# Binding a mixed polar and aromatic site on a KTSC domain

How do you cover exposed aromatic and aliphatic side chains when charged and hydrogen-bonding groups sit right among them? Burying hydrophobic surface generally pays, but a polar group stripped of water needs a partner. That is the problem posed by this site on a KTSC domain-containing protein from Chitinophaga.

Target sequence: MTMTTEQYLINITYAGKVLQLPVRIIHEGFFYKICVDIDGTEVSFARDDHNGLRPMNHQKDFEPQFLYLVGKAIQQQRLAYN

Starting minibinder, 92 residues: DNISNTIYFIFLRRRMRFAIKFLRMVIKQLKENGKVKKKYIALKKRAKKALKSDISFLRDKKEKGLLSEEDLEILAEAEEVIEELEELEALQ

This is the structural model for those sequences.
Amino acid sequence: MTMTTEQYLINITYAGKVLQLPVRIIHEGFFYKICVDIDGTEVSFARDDHNGLRPMNHQKDFEPQFLYLVGKAIQQQRLAYN
Amino acid sequence: DNISNTIYFIFLRRRMRFAIKFLRMVIKQLKENGKVKKKYIALKKRAKKALKSDISFLRDKKEKGLLSEEDLEILAEAEEVIEELEELEALQ
Repeated sequence: MTMTTEQYLINITYAGKVLQLPVRIIHEGFFYKICVDIDGTEVSFARDDHNGLRPMNHQKDFEPQFLYLVGKAIQQQRLAYN
Repeated sequence: DNISNTIYFIFLRRRMRFAIKFLRMVIKQLKENGKVKKKYIALKKRAKKALKSDISFLRDKKEKGLLSEEDLEILAEAEEVIEELEELEALQ
């Protein structure tokens, strides 16, 4: 029943600009829900069959390449530091 | 370089530790009582599925040399728990 939320920032370089996006990871028991706020729209990500992250909603609202980069950043970006 | 400090893996590790601990309790119930308490059956199924998915993810990263020593230990614990649980369930 315990639900906790942790928030981080990721950086994406897209269309020549660096975008900083808030990521929320919501824990409920044994499950994560990974949510990214993109221009006020909450996009959920989940693991796909190739152990990457894919968007679960709002796929039509954003460029597919952009959402791909977001998923990669979530998995690859280290915490800011020590 | 390893994945231990990535945003995603920090939370994945925490989930795995919770699932391992819970499933060890389930294993104990199976060994001592021959069955799992009714209230844990659905949660056991969910935890088992989640942990097997996490094992697949970590095996992929292990093959690529991306796991720290601590992460290798967590993977081994998860594999051991799943193997033992499935052996006990096969006896039912």

Every structure and binding effect here is computed, and none is measured. The binder meets the target through an N-terminal loop and two helices. Each candidate is made from the best design so far, the reference, and compared with it. Its mutations carry forward only if it becomes the new reference.

## The N-terminal loop and helix 1

The first candidate is F11H, in helix 1, where the phenylalanine rests against target I25, H27 and Y32. It comes out ahead in the prediction and becomes the reference. Histidine keeps those neighbours, reaches target E6 and Y8, and hydrogen bonds to target Y8 and H27. A ring with polar nitrogens probably suits this partly polar patch better.

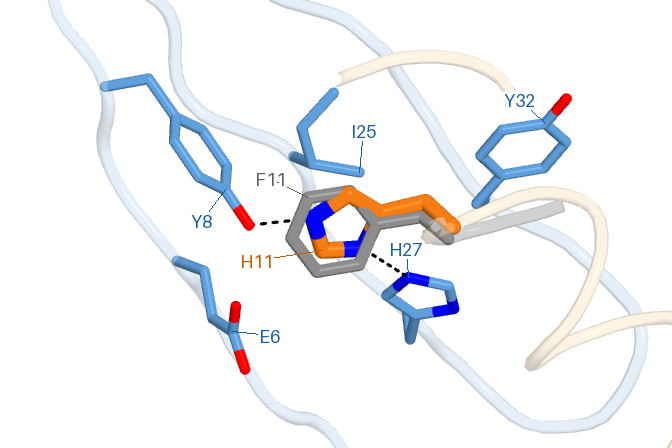
F11H with target E6, Y8, I25, H27 and Y32, showing the old side chain in gray, the new one in orange and target residues in blue. These views use one predicted model apiece and draw its polar contacts as dashes; the description keeps to bonds found in a majority of the models.

T6K changes a loop threonine lying against target Q76 and Q77. The candidate is predicted to bind far more weakly. It cannot be placed reliably on the target, so poor accommodation of the long, charged lysine is only a guess.

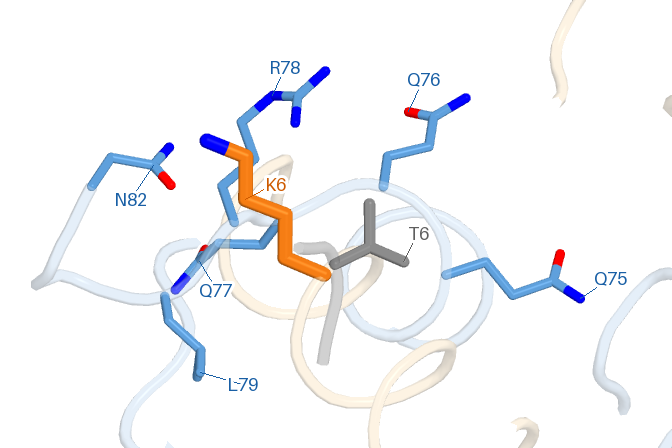
T6K laid onto the reference pose, with target Q75, Q76, Q77, R78, L79 and N82.

H11D replaces the histidine that hydrogen bonds to target Y8 and H27. This falls far behind in the prediction, with no dependable binding geometry. Aspartate lacks the ring and would bring negative charge near target E6, either of which could hurt.

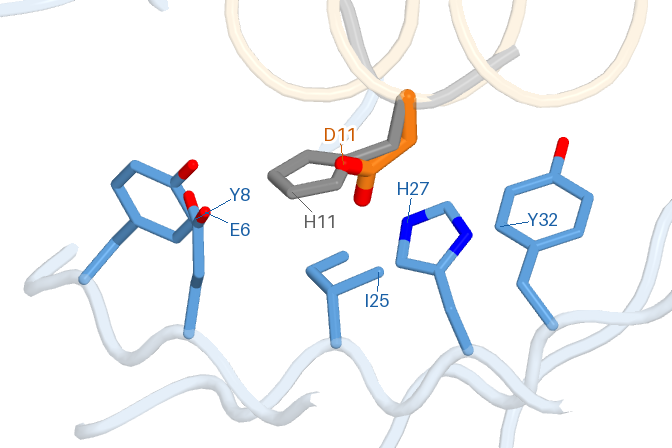
H11D laid onto the reference pose, with target E6, Y8, I25, H27 and Y32.

T6G removes the loop side chain beside target Q76 and Q77. Predicted binding is weaker, and the binder's placement is uncertain. Glycine may both give up packing and make the loop too flexible.

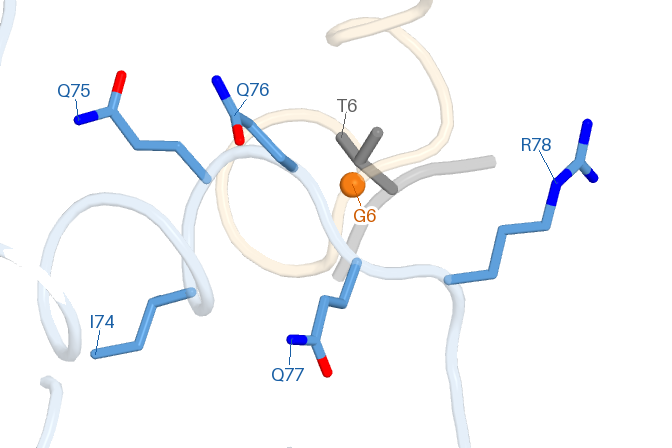
T6G beside target residues I74 through R78.

R15Q alters a helix 1 arginine that touches target F30 and Y32, hydrogen bonds to the F30 backbone and sits near target R47. The candidate is predicted to bind more tightly and becomes the reference. Glutamine retains the backbone bond and the Y32 contact, so relief of repulsion between the arginines is the likely benefit.

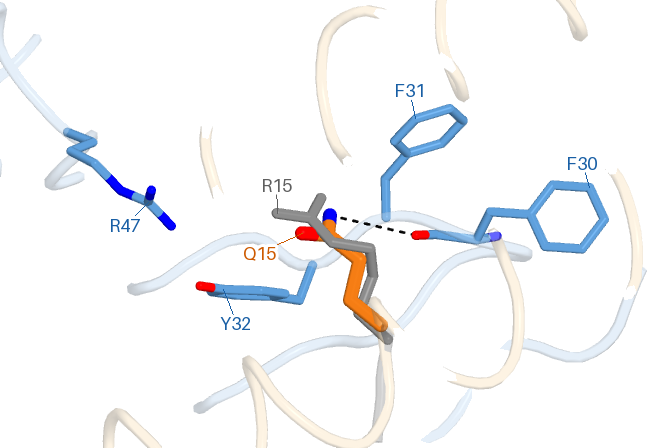
R15Q with target F30, F31, Y32 and R47.

In T6S/R14K, the threonine now only grazes target Q75 through R78, while the helix 1 arginine hydrogen bonds to target T4, forms a salt bridge with E6 and leans on H27. The pair comes out far behind in the prediction. Serine bonds to the target Q75 backbone and touches Q76, and lysine keeps only the salt bridge. This candidate alone cannot separate their effects.

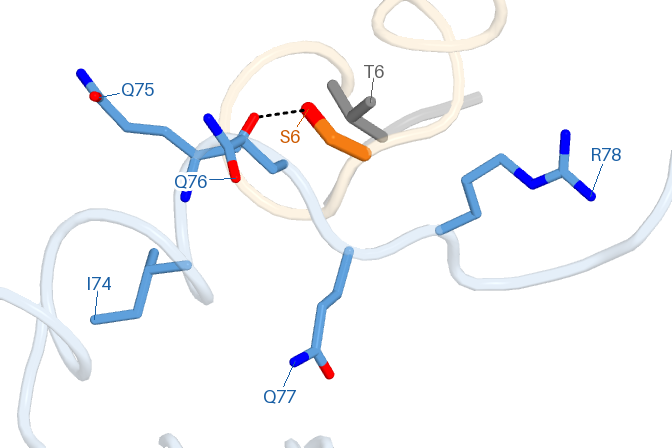
T6S with target I74, Q75, Q76, Q77 and R78.

R14L/S53N replaces that same arginine along with a helix 2 serine that hydrogen bonds to target R47. Modelled binding is much weaker, and no trustworthy pose emerges. Leucine cannot pair with target E6, which may matter, although the asparagine could also contribute.

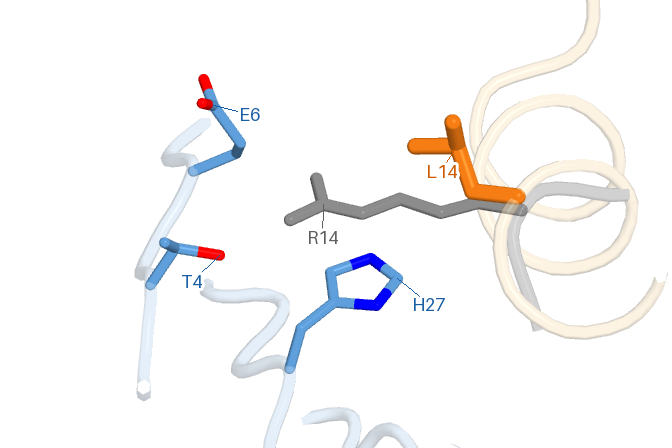
R14L with target T4, E6 and H27.

## Helix 2 and the flanks of the site

N2S/S53T changes a loop residue whose backbone bonds to target R78, plus the serine bonded to target R47. The prediction puts it behind the reference. The loop bond survives, but threonine merely touches R47, and binder Y8 and F57 lose their hydrogen bond and packing with R47, respectively. That disturbance is the more plausible cause.

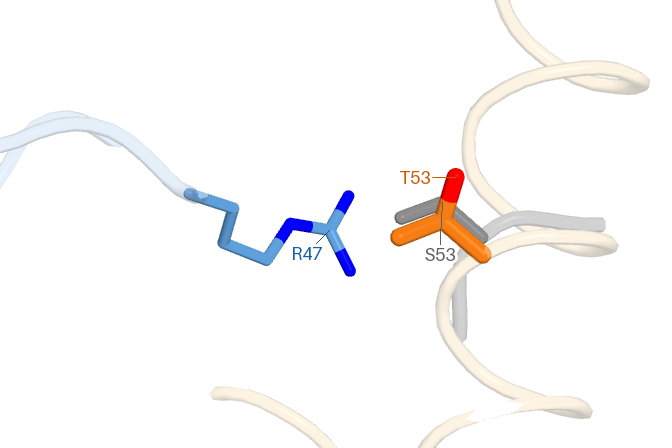
S53T beside target R47.

F22H swaps a helix 1 ring that lies against target F30. Predicted binding is about the same, so the reference stays. Histidine touches F30 too, suggesting that either ring serves here.

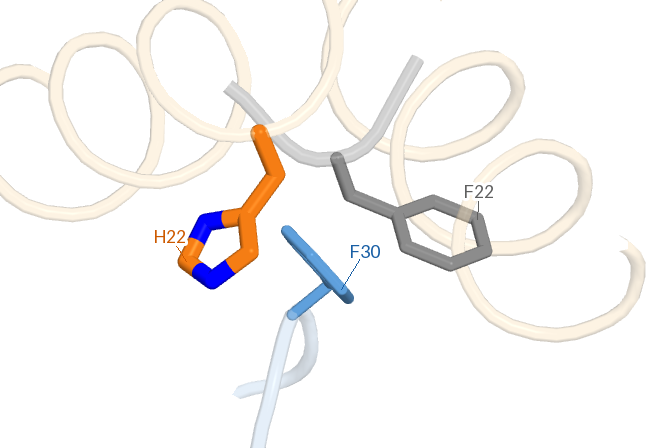
F22H beside target F30.

R14K/A47Y changes the arginine contacting target T4, E6 and H27, and a helix 2 alanine just within reach of target F31. It is predicted to bind more weakly. Lysine keeps E6 and H27 but loses T4. Tyrosine reaches target F30, while binder Q15 and L43 lose their interactions with that residue, possibly through crowding. Either mutation could be responsible.

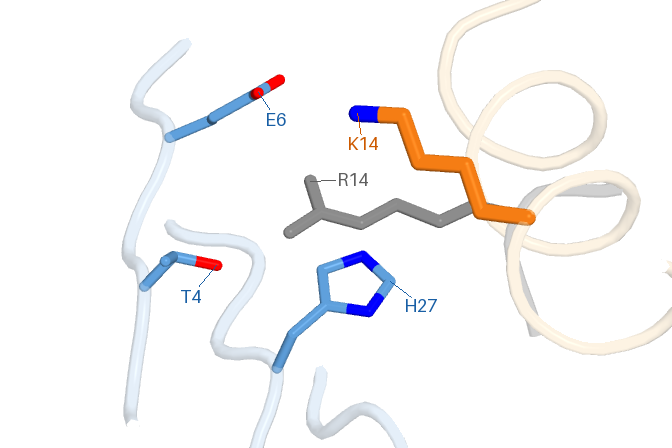
R14K with target T4, E6 and H27.

T6S on its own trims a methyl group from the threonine skimming target Q75 through R78. It lands far behind in the prediction, enough to account for the earlier T6S/R14K result. Serine again bonds to the target Q75 backbone, and binder I7 again loses packing against target Q77. Since lysine and glycine also fare poorly, threonine's small, branched shape may be what positions this loop.

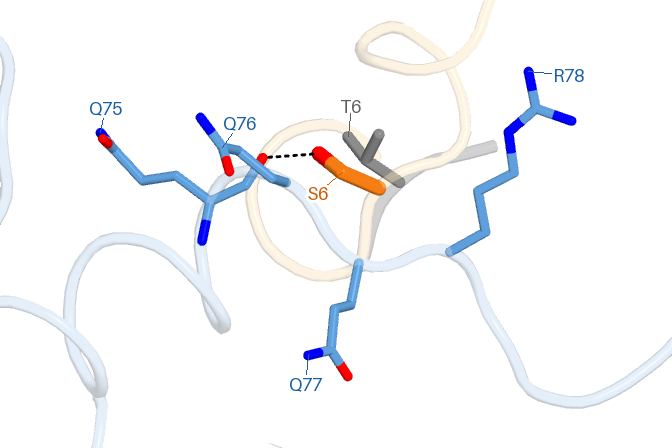
T6S with target Q75, Q76, Q77 and R78.

D1Y changes the binder's first residue, which scarcely reaches target R78. The prediction is essentially level, and the mutation is not kept. Tyrosine makes equally little contact, probably because the terminus lies at the fringe of the interface.

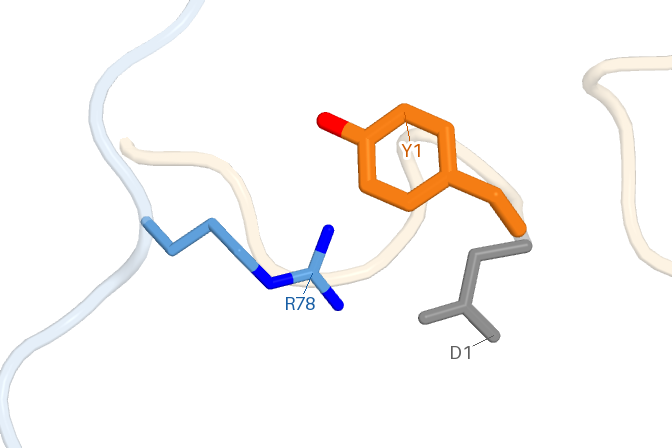
D1Y near target R78.

## The surface around target Y32 and R47

Y8N replaces the binder's helix 1 tyrosine, which nestles against target I34, L53 and Q75 and hydrogen bonds to R47. Much weaker binding is predicted, without a reliable arrangement of the complex. Asparagine is probably too short to supply both the packing and the hydrogen bond.

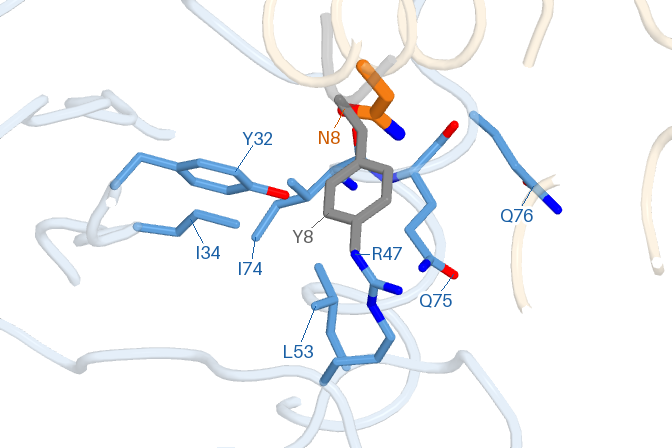
Binder Y8N laid onto the reference pose, with target Y32, I34, R47, L53, I74, Q75 and Q76.

L12H/Q15V changes a helix 1 leucine that brushes target Y32 and R47, and the glutamine that touches Y32 and bonds to the target F30 backbone. This comes out behind in the prediction. Valine contacts target F30, F31 and Y32 without the backbone bond. Histidine bonds to R47 while binder Y8 and S53 stop doing so, perhaps an unfavorable exchange of partners, though neither mutation is tested alone.

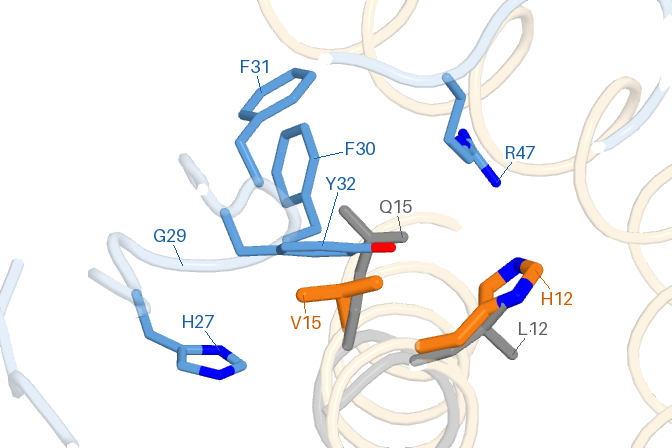
Q15V and L12H with target H27, G29, F30, F31, Y32 and R47.

Y8S again changes the binder tyrosine that spans target I34, L53, Q75 and R47. The candidate is predicted to bind more weakly. Serine retains only Q75. As with asparagine, a small polar side chain appears unable to fill the space of the ring.

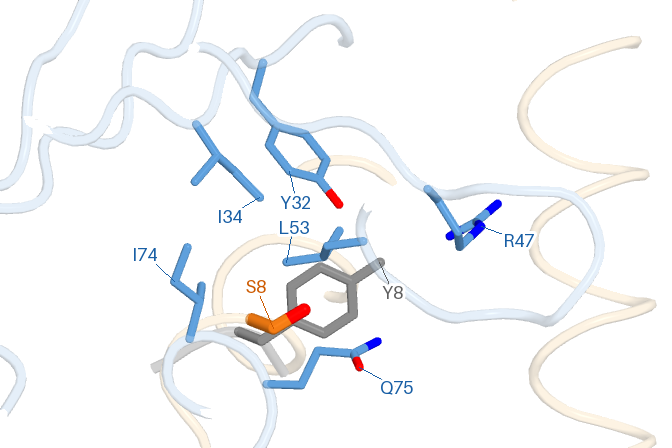
Binder Y8S with target Y32, I34, R47, L53, I74 and Q75.

D54Y replaces the helix 2 aspartate that forms a salt bridge with target R47. In the prediction it trails the reference. Tyrosine touches target Y32 and bonds to the F30 backbone, a bond that binder Q15 now loses. The new contacts apparently do not repay the loss of the charge pair.

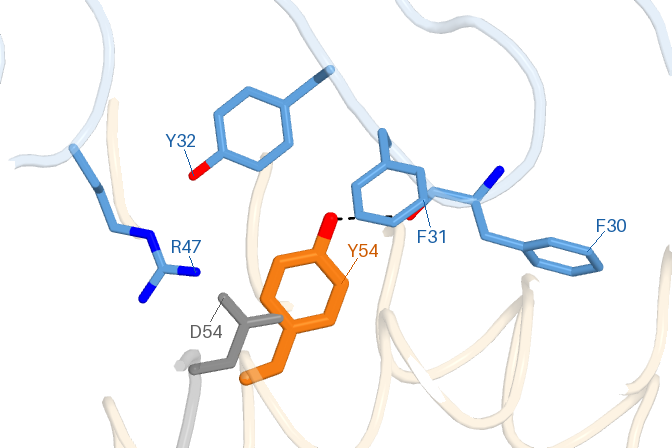
D54Y with target F30, F31, Y32 and R47.

## The helix faces opposite target E6, F30 and R47

H11V/F18M changes the histidine bonded to target Y8 and H27, and a helix 1 phenylalanine resting on target F30. Predicted binding is far weaker. Methionine still touches F30, while valine contacts target I25, H27 and Y32 but makes neither hydrogen bond. Their loss is a reasonable suspect given the other position 11 variants, but F18M may share the blame.

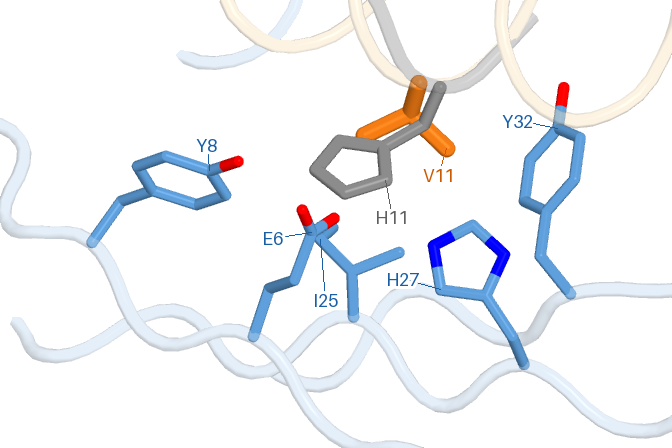
H11V with target E6, Y8, I25, H27 and Y32.

I10R/F18G changes a helix 1 isoleucine lying against target L79, and the same phenylalanine on target F30. It comes out far ahead in the prediction and becomes the reference. Arginine keeps the L79 contact and adds a salt bridge to target E6, while glycine hardly reaches F30. Nearby, binder Q15 trades its F30 backbone bond for packing against target F31. The new charge pair is an appealing explanation, but removing the ring may also let the helix settle differently, so the credit belongs to the pair.

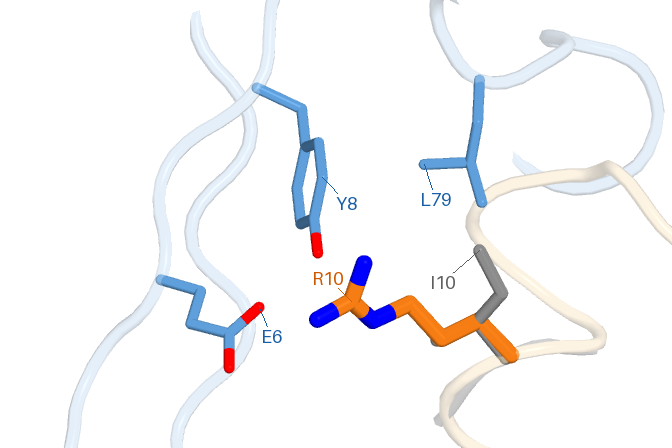
Binder I10R with target E6, Y8 and L79.

S53T alone adds a methyl group to the serine that bonds to target R47 through both backbone and side chain. The candidate is predicted to bind more weakly. Packing replaces those bonds, binder F57 loses contact with R47, and binder R14 loses its salt bridge to target E6. Branching probably disturbs the fit around R47, consistent with N2S/S53T.

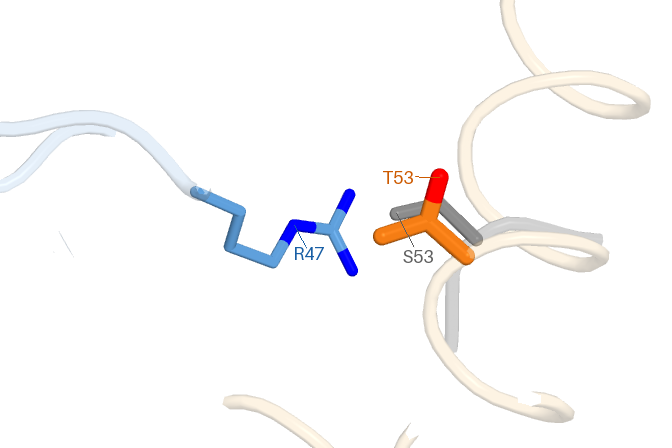
S53T with target R47.

## The whole interface

The best design carries I10R/F11H/R15Q/F18G. It comes out far ahead of the starting design in the prediction, and its interface is modelled with confidence.

Final sequence: DNISNTIYFRHLRRQMRGAIKFLRMVIKQLKENGKVKKKYIALKKRAKKALKSDISFLRDKKEKGLLSEEDLEILAEAEEVIEELEELEALQ

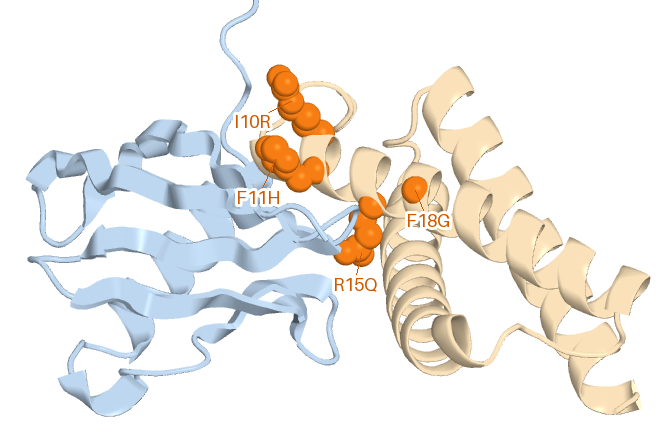
The final complex, with the target in pale blue, the binder in pale orange and side chains that differ from the start as orange spheres.

The predictions favor a binder whose loop runs along target Q77 to L79, held by backbone hydrogen bonds from binder N2, N5 and I7. Threonine is preferred at binder position 6 over serine, glycine and lysine, despite its modest contacts. In helix 1, the preference is for rings that both pack and hydrogen bond: tyrosine at position 8, between target I34, L53 and R47, and histidine at position 11, against target Y8 and H27. Small replacements fare poorly at both.

The favored charge pattern complements the target. Arginines at binder positions 10 and 14 face target E6, although both positions are only tested in paired mutations. Around target R47, the predictions favor an unbranched serine at binder position 53, an acidic aspartate at 54 and a neutral glutamine at 15. Contacts with target F30 look more flexible, since binder position 22 accepts histidine and position 18 can be glycine, at least alongside I10R.

What the predictions discourage is positive charge beside target R47, displacement of its existing polar partners, and, probably, an acid near target E6. A new hydrogen bond is no guarantee of tighter predicted binding when it costs an established contact.